A surface that mixes aromatic and aliphatic side chains with charged ones poses a double problem: a binder must cover the greasy groups while giving any charge it buries a substitute for water. The target here, histidinol-phosphate transaminase from Amygdaloideae (possibly one domain of it), presents such a surface to a 67-residue, three-helix minibinder. All structures and effects below are a structural model's predictions, plausible but untested.

Target sequence: MVRVGYGAFPLTIIEYLWRAKQPYNVSVAAEVSACAALENPTYLEMVKEALLQERERLYNLVKELPFLNPYPSYSNFILCEVTSGMDAKKLKEDLAKMGVMIRHYNNKELSGYVRISVGKPEHTDVLIDCLKRLS

Starting binder: MSRLEKMIYLYEKLKRLLEKEDYKTGNDIAFYAMTLLEFLEDEYPEEYEKLDEVAVKIHLRGVRAEQ

A model of the two together, with the target as the first chain:
Amino acid sequence: MVRVGYGAFPLTIIEYLWRAKQPYNVSVAAEVSACAALENPTYLEMVKEALLQERERLYNLVKELPFLNPYPSYSNFILCEVTSGMDAKKLKEDLAKMGVMIRHYNNKELSGYVRISVGKPEHTDVLIDCLKRLS
Amino acid sequence: MSRLEKMIYLYEKLKRLLEKEDYKTGNDIAFYAMTLLEFLEDEYPEEYEKLDEVAVKIHLRGVRAEQ
Repeated sequence: MVRVGYGAFPLTIIEYLWRAKQPYNVSVAAEVSACAALENPTYLEMVKEALLQERERLYNLVKELPFLNPYPSYSNFILCEVTSGMDAKKLKEDLAKMGVMIRHYNNKELSGYVRISVGKPEHTDVLIDCLKRLS
Repeated sequence: MSRLEKMIYLYEKLKRLLEKEDYKTGNDIAFYAMTLLEFLEDEYPEEYEKLDEVAVKIHLRGVRAEQ
């Protein structure tokens, strides 16, 4: 049973991908190669560990900013409340002008938040530098 | 690995985790599910946007419930 508040969402993703796009099985060679990788430790799991380490670093850096309140993450992104009277949509737009992409949702429940994807350390450094310039 | 091979790997990995019903790996299930979702963005951007927004709402509600 998935306990982290995601419920059946992971199953929904699998079913949607399967129903909407059966072409994921187009290449037998790709399927055989991917299944062989599952039987051995893979570099993809090493990449995952590096991303999880970077997730912790991003969280701690964002937490030091006066206008963002990051939430704990179990995923490949950090959700941040935008505080100190700053507008979340404007923040996304201002970062985009500086070449940094984050996400904002016009949904009423999410309007005060931004989503920051976890990436490479150099991308984190650029993002944090840009955020400090906007503060 | 090619992009298609990575996607099939993630799909099979997630499927195997869900079949084991191994709740101790629930954070891994969430991680792989969200990583797999990113593969839709280029090919199916409308579907990606809908599912991404749902995932973020679920995340927000989950962290609020735990506080």

Each variant is compared with the parent, the best design so far. Residues belong to the binder unless marked as the target's.

The first variant combines R16->Y and D52->Q. R16, on helix 1, touches target L38 and pairs with target E39; D52, on helix 3, forms salt bridges with target R103 and R115 and a hydrogen bond with target Y105. The result is a poorer predicted binder. The model cannot place it reliably, but losing charges that complement the target is a plausible cause.

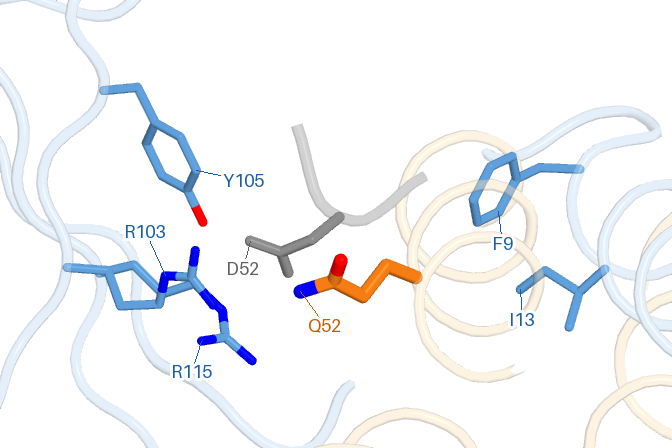
D52->Q laid onto the parent's pose near target R103, Y105 and R115, with the old side chain gray, the new one orange and target residues blue. The close-ups each come from a single predicted structure, whose polar contacts are dashed; only those that persist from model to model count as bonds in the text.

Next come K6->W, at a helix 1 position with no stable contact, and L51->Y, where a helix 3 leucine rests on target Y16. The predicted effect is strongly negative. No dependable pose emerges, so crowding by the larger rings is only a guess.

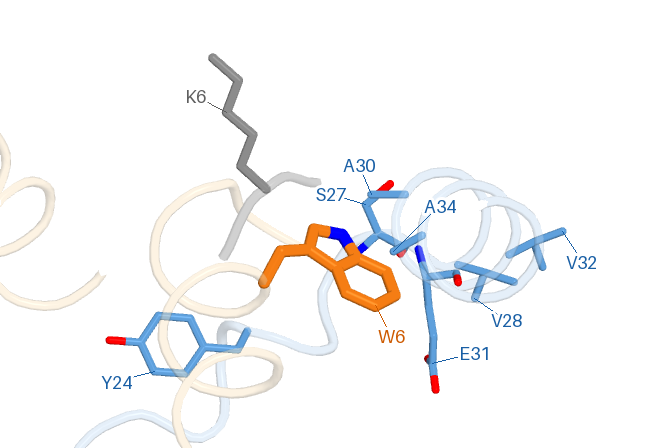
K6->W laid onto the parent's pose near target V28, E31 and V32.

On helix 2, Y32->R and M34->V replace residues lying against target K48 and F77, respectively. Predicted binding is essentially unchanged, and the parent stays. In a shifted pose, R32 meets target L44 and V34 grazes target R115. Some packing disappears, while R3 pairs with target E31 and T35 hydrogen-bonds to target N76, so gains may offset losses.

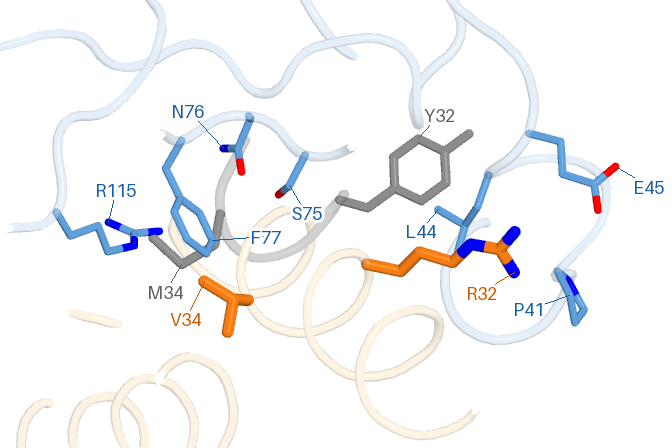
Y32->R and M34->V with target L44, N76, F77 and R115.

R16->L replaces the arginine contacting target L38 and E39, and Y48->I replaces a helix 3 tyrosine hydrogen-bonded to target R103. This variant underperforms in silico and has no clear placement. Neither hydrocarbon side chain can reproduce the old polar interaction, which may explain the decline.

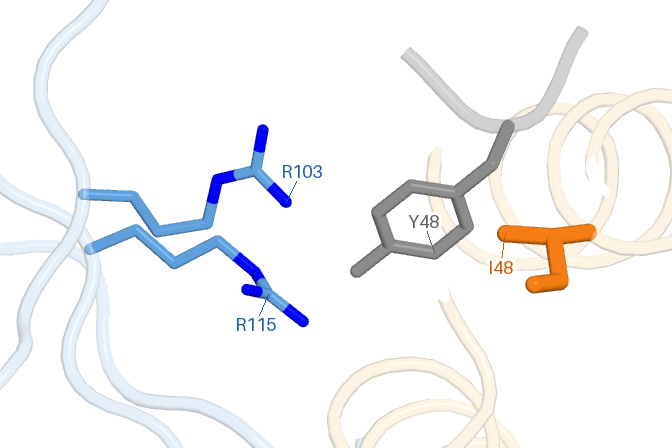
Y48->I laid onto the parent's pose beside target R103 and R115.

D52->N and R61->M alter helix 3, where D52 pairs with target R103 and R115, and R61 with target E109. By the model, the variant is far less likely to bind, and its pose is uncertain. Asparagine keeps aspartate's size and methionine much of arginine's reach, which points to lost charge at either or both positions.

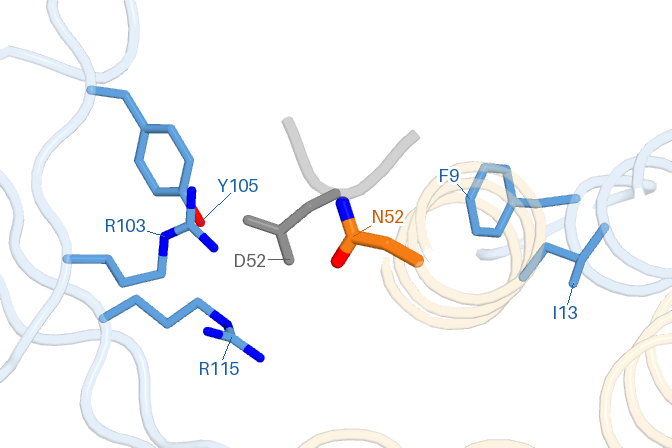
D52->N laid onto the parent's pose near target R103, Y105 and R115.

Back on helix 2, I29->F changes a residue touching target P10, and F39->P one without a regular partner. The variant is a better predicted binder, and both edits pass into the new parent. Neither new residue holds a target contact. Instead the binder shifts: E49 gains packing and a backbone hydrogen bond with target Y105, V56 trades target Y105 for R115, and L36 leaves target L17. Proline may reshape the helix, but the contacts cannot say which edit matters.

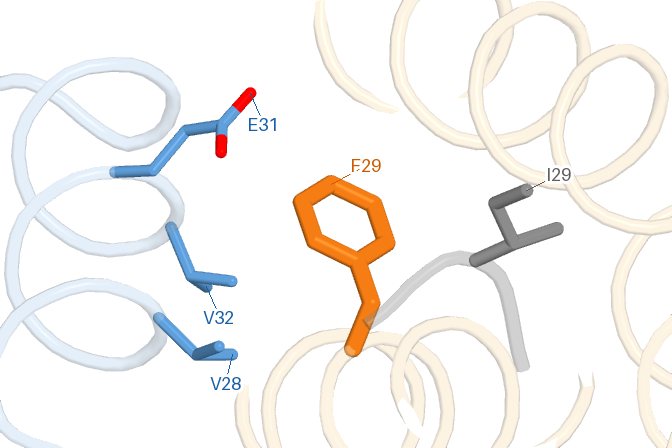
I29->F near target V28, E31 and V32, with the old binder laid onto the new pose.

In this parent, D28 on helix 2 has no lasting contact, and R64 on helix 3 hydrogen-bonds to target Y113. D28->N with R64->Y is expected to hurt greatly. The pose moves, yet Y64 keeps that hydrogen bond and N28 remains free, leaving the loss unexplained by contacts.

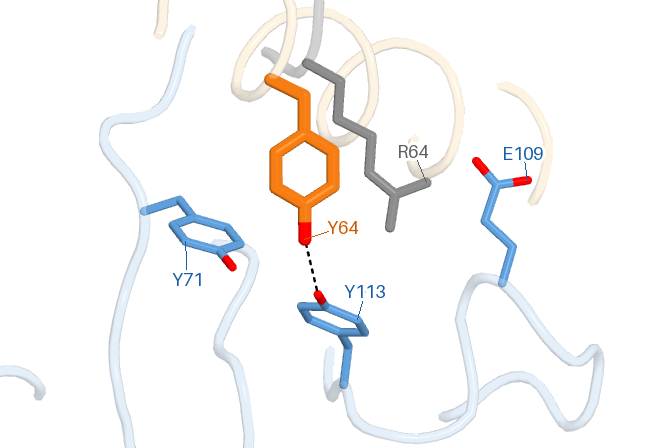
R64->Y with target Y71, E109 and Y113.

K6->Q changes a lysine now touching target C35, while E49->D shortens the helix 3 glutamate that engages target Y105. The predicted effect is negative. Q6 loses its contact and D49 pairs with target R103 instead. That salt bridge, even with added packing by D52 and V56, apparently does not repay what is lost.

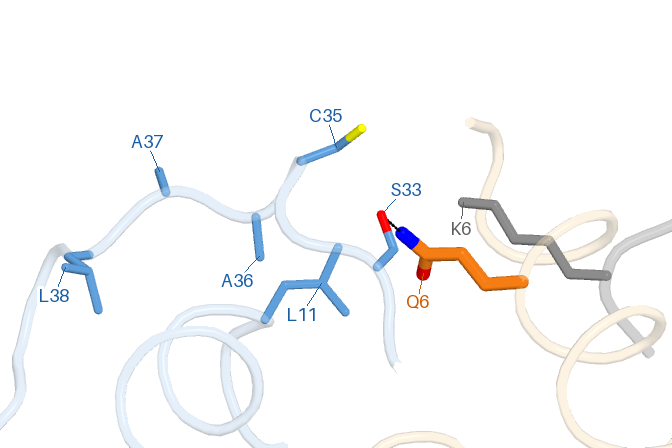
K6->Q with target S33, C35 and L38.

E38->K and E41->K reverse two charges on helix 2, where E38 now lacks a partner and E41 pairs with target R103. This is a much poorer predicted binder, with no trustworthy pose. Repulsion between the lysines and the target's arginines is a reasonable inference.

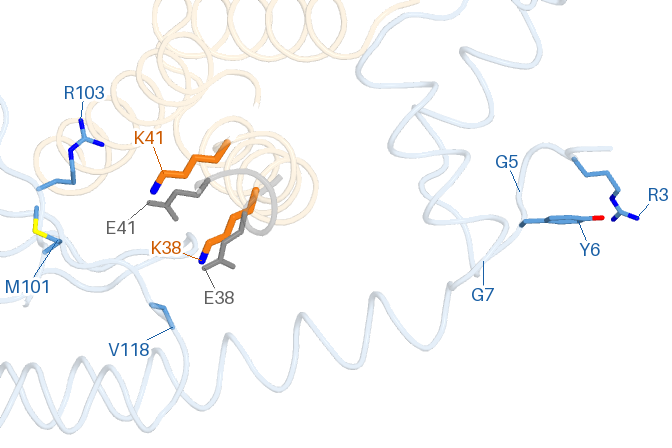
E38->K and E41->K with target R3, Y6 and R103.

M34->Y and E66->M edit marginal contacts: M34 brushes target N76 and R115, and E66, ending helix 3, brushes target Y74. The pair underperforms in silico. Y34 settles against target N76 and F77, and M66 against target Y74, but E49 and E53 let go of target Y105. Local packing seems to come at the price of more useful contacts elsewhere.

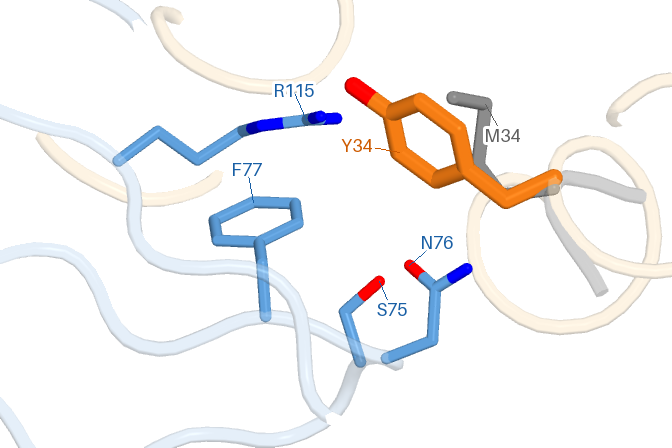
M34->Y with target N76, F77 and R115.

E53->Y and L60->I both lie on helix 3. E53 touches target Y105 and hydrogen-bonds to target N107, while L60 nestles among target Y71, L79 and Y113. The model finds binding far less likely and offers no firm pose. Tyrosine may not fit the glutamate's place, or isoleucine, branched nearer the backbone, may fill the hydrophobic patch badly.

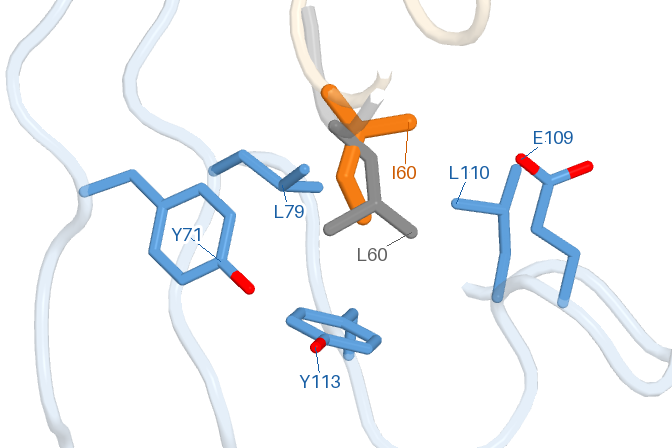
L60->I among target Y71, L79 and Y113.

M1->L changes the unengaged first residue, and Y32->F removes the hydroxyl from a ring now against target L44. Together they are expected to hurt. L1 stays free, F32 moves to target S33, and target Y105 loses E49's backbone hydrogen bond and D52's packing. Even conservative edits can apparently disturb distant contacts.

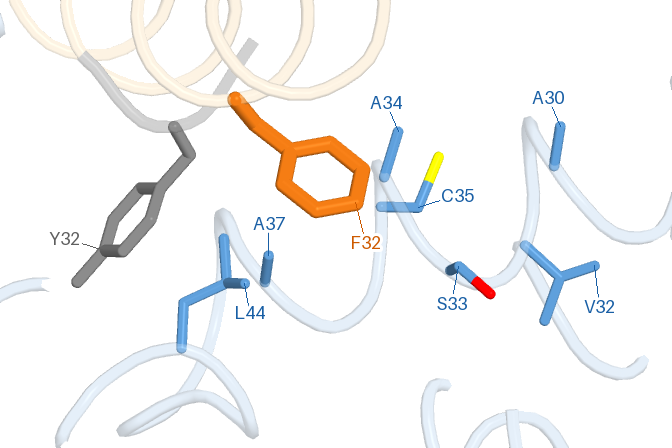
Y32->F with target S33 and L44.

F29->N replaces a ring with no consistent contact, and Y32->R replaces the one beside target L44. The variant is less likely to bind, by the model. N29 finds no partner, R32 only skims target L38, and E49 leaves target Y105. Since Y32->R was tolerated alongside M34->V, the cause may be F29->N or the different parent.

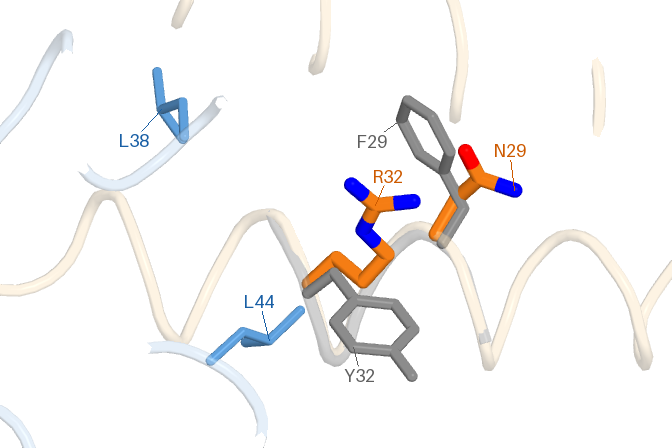
Y32->R and F29->N near target L38 and L44, with the old binder laid onto the new pose.

D52->Q returns, now with A55->I on the same helix. D52 engages target Y105 and R115, and A55 lightly touches target F77. The predicted effect is strongly negative, and the pose is unresolved. Isoleucine may be too bulky here, and every variant that neutralizes D52 has fared worse, though always with a second edit.

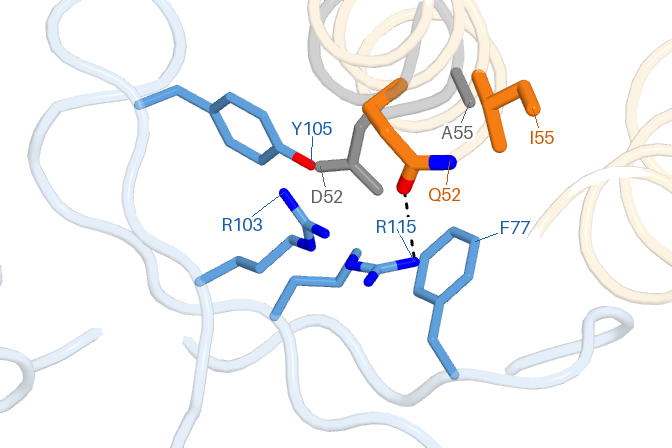
D52->Q and A55->I with target F77, Y105 and R115.

D28->R reverses an unpartnered charge, while F31->Y adds a hydroxyl to a helix 2 ring lodged among target K48, L51, S75 and N76. A poorer predicted binder results. R28 finds no partner, Y31 retains only target S75, and E49 again leaves target Y105. The hydroxyl may be hard to accommodate where the bare ring sat.

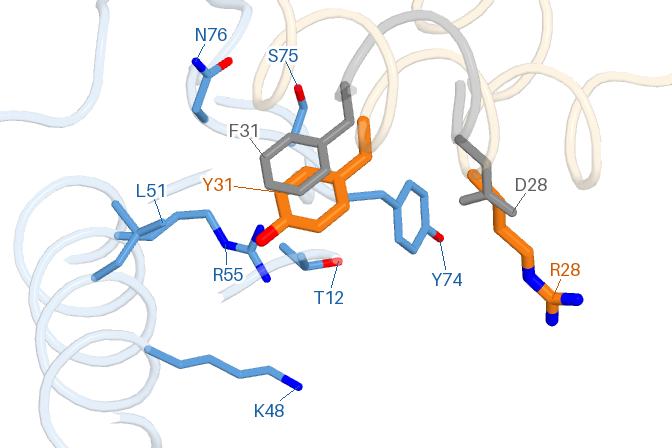
F31->Y and D28->R with target K48, L51, S75 and N76.

K57->L and H59->N sit on helix 3. K57 leans on target L110; H59 touches target F77 and L79 and hydrogen-bonds to the backbone of target P72. This variant outperforms the parent in silico by a wide margin, and both edits are kept. L57 covers target E109 and L110, while N59 preserves the backbone hydrogen bond and the contact with target F77. As the pose adjusts, R64 pairs with target E109, F31 reaches target Y74, and L10 meets target V32. Leucine's nonpolar surface and asparagine's compactness may seat the helix better, though their contributions cannot be separated.

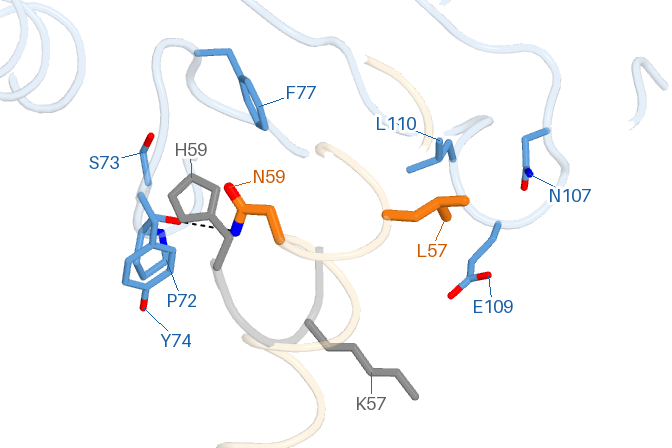
H59->N and K57->L with target P72, F77, E109 and L110.

That variant is the best overall, carrying I29->F, F39->P, K57->L and H59->N. It is a far better predicted binder than the start, with a confidently modelled interface.

Final binder: MSRLEKMIYLYEKLKRLLEKEDYKTGNDFAFYAMTLLEPLEDEYPEEYEKLDEVAVLINLRGVRAEQ

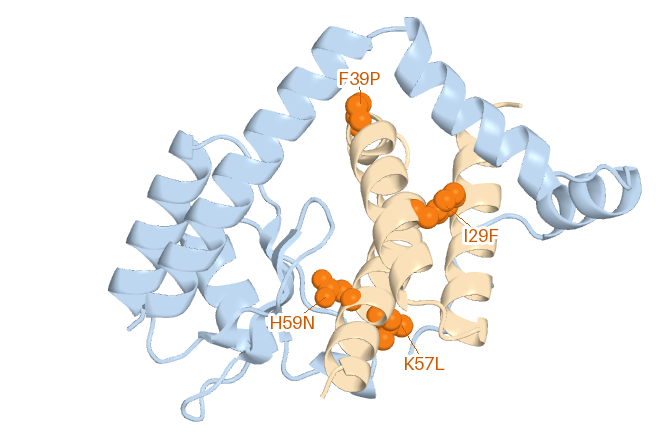
The final complex, with the target pale blue, the binder pale orange and the side chains that differ from the start as orange spheres.

The predictions favor an interface carried mainly by helix 3. Toward target R103, Y105, N107 and R115, they favor acidic side chains: E49, D52 and E53, joined by E41 from helix 2. Over target Y71, F77, L79 and L110, they favor a small A55 and aliphatic V56, L57, L60 and V63. A compact hydrogen-bonding residue at position 59 suits the backbone of target P72, and arginines at 61 and 64 complement target E109. On helix 2, the preferred combination is F31 and Y32 at the interface, with F29 and P39 outside it.

Because edits came in pairs, advice on single positions is inference. The model disfavors variants that neutralize D52, turn the helix 2 glutamates into lysines, or alter the packing residues F31 and L60. It also tends to disfavor those that pull E49 off target Y105, even when they gain contacts elsewhere.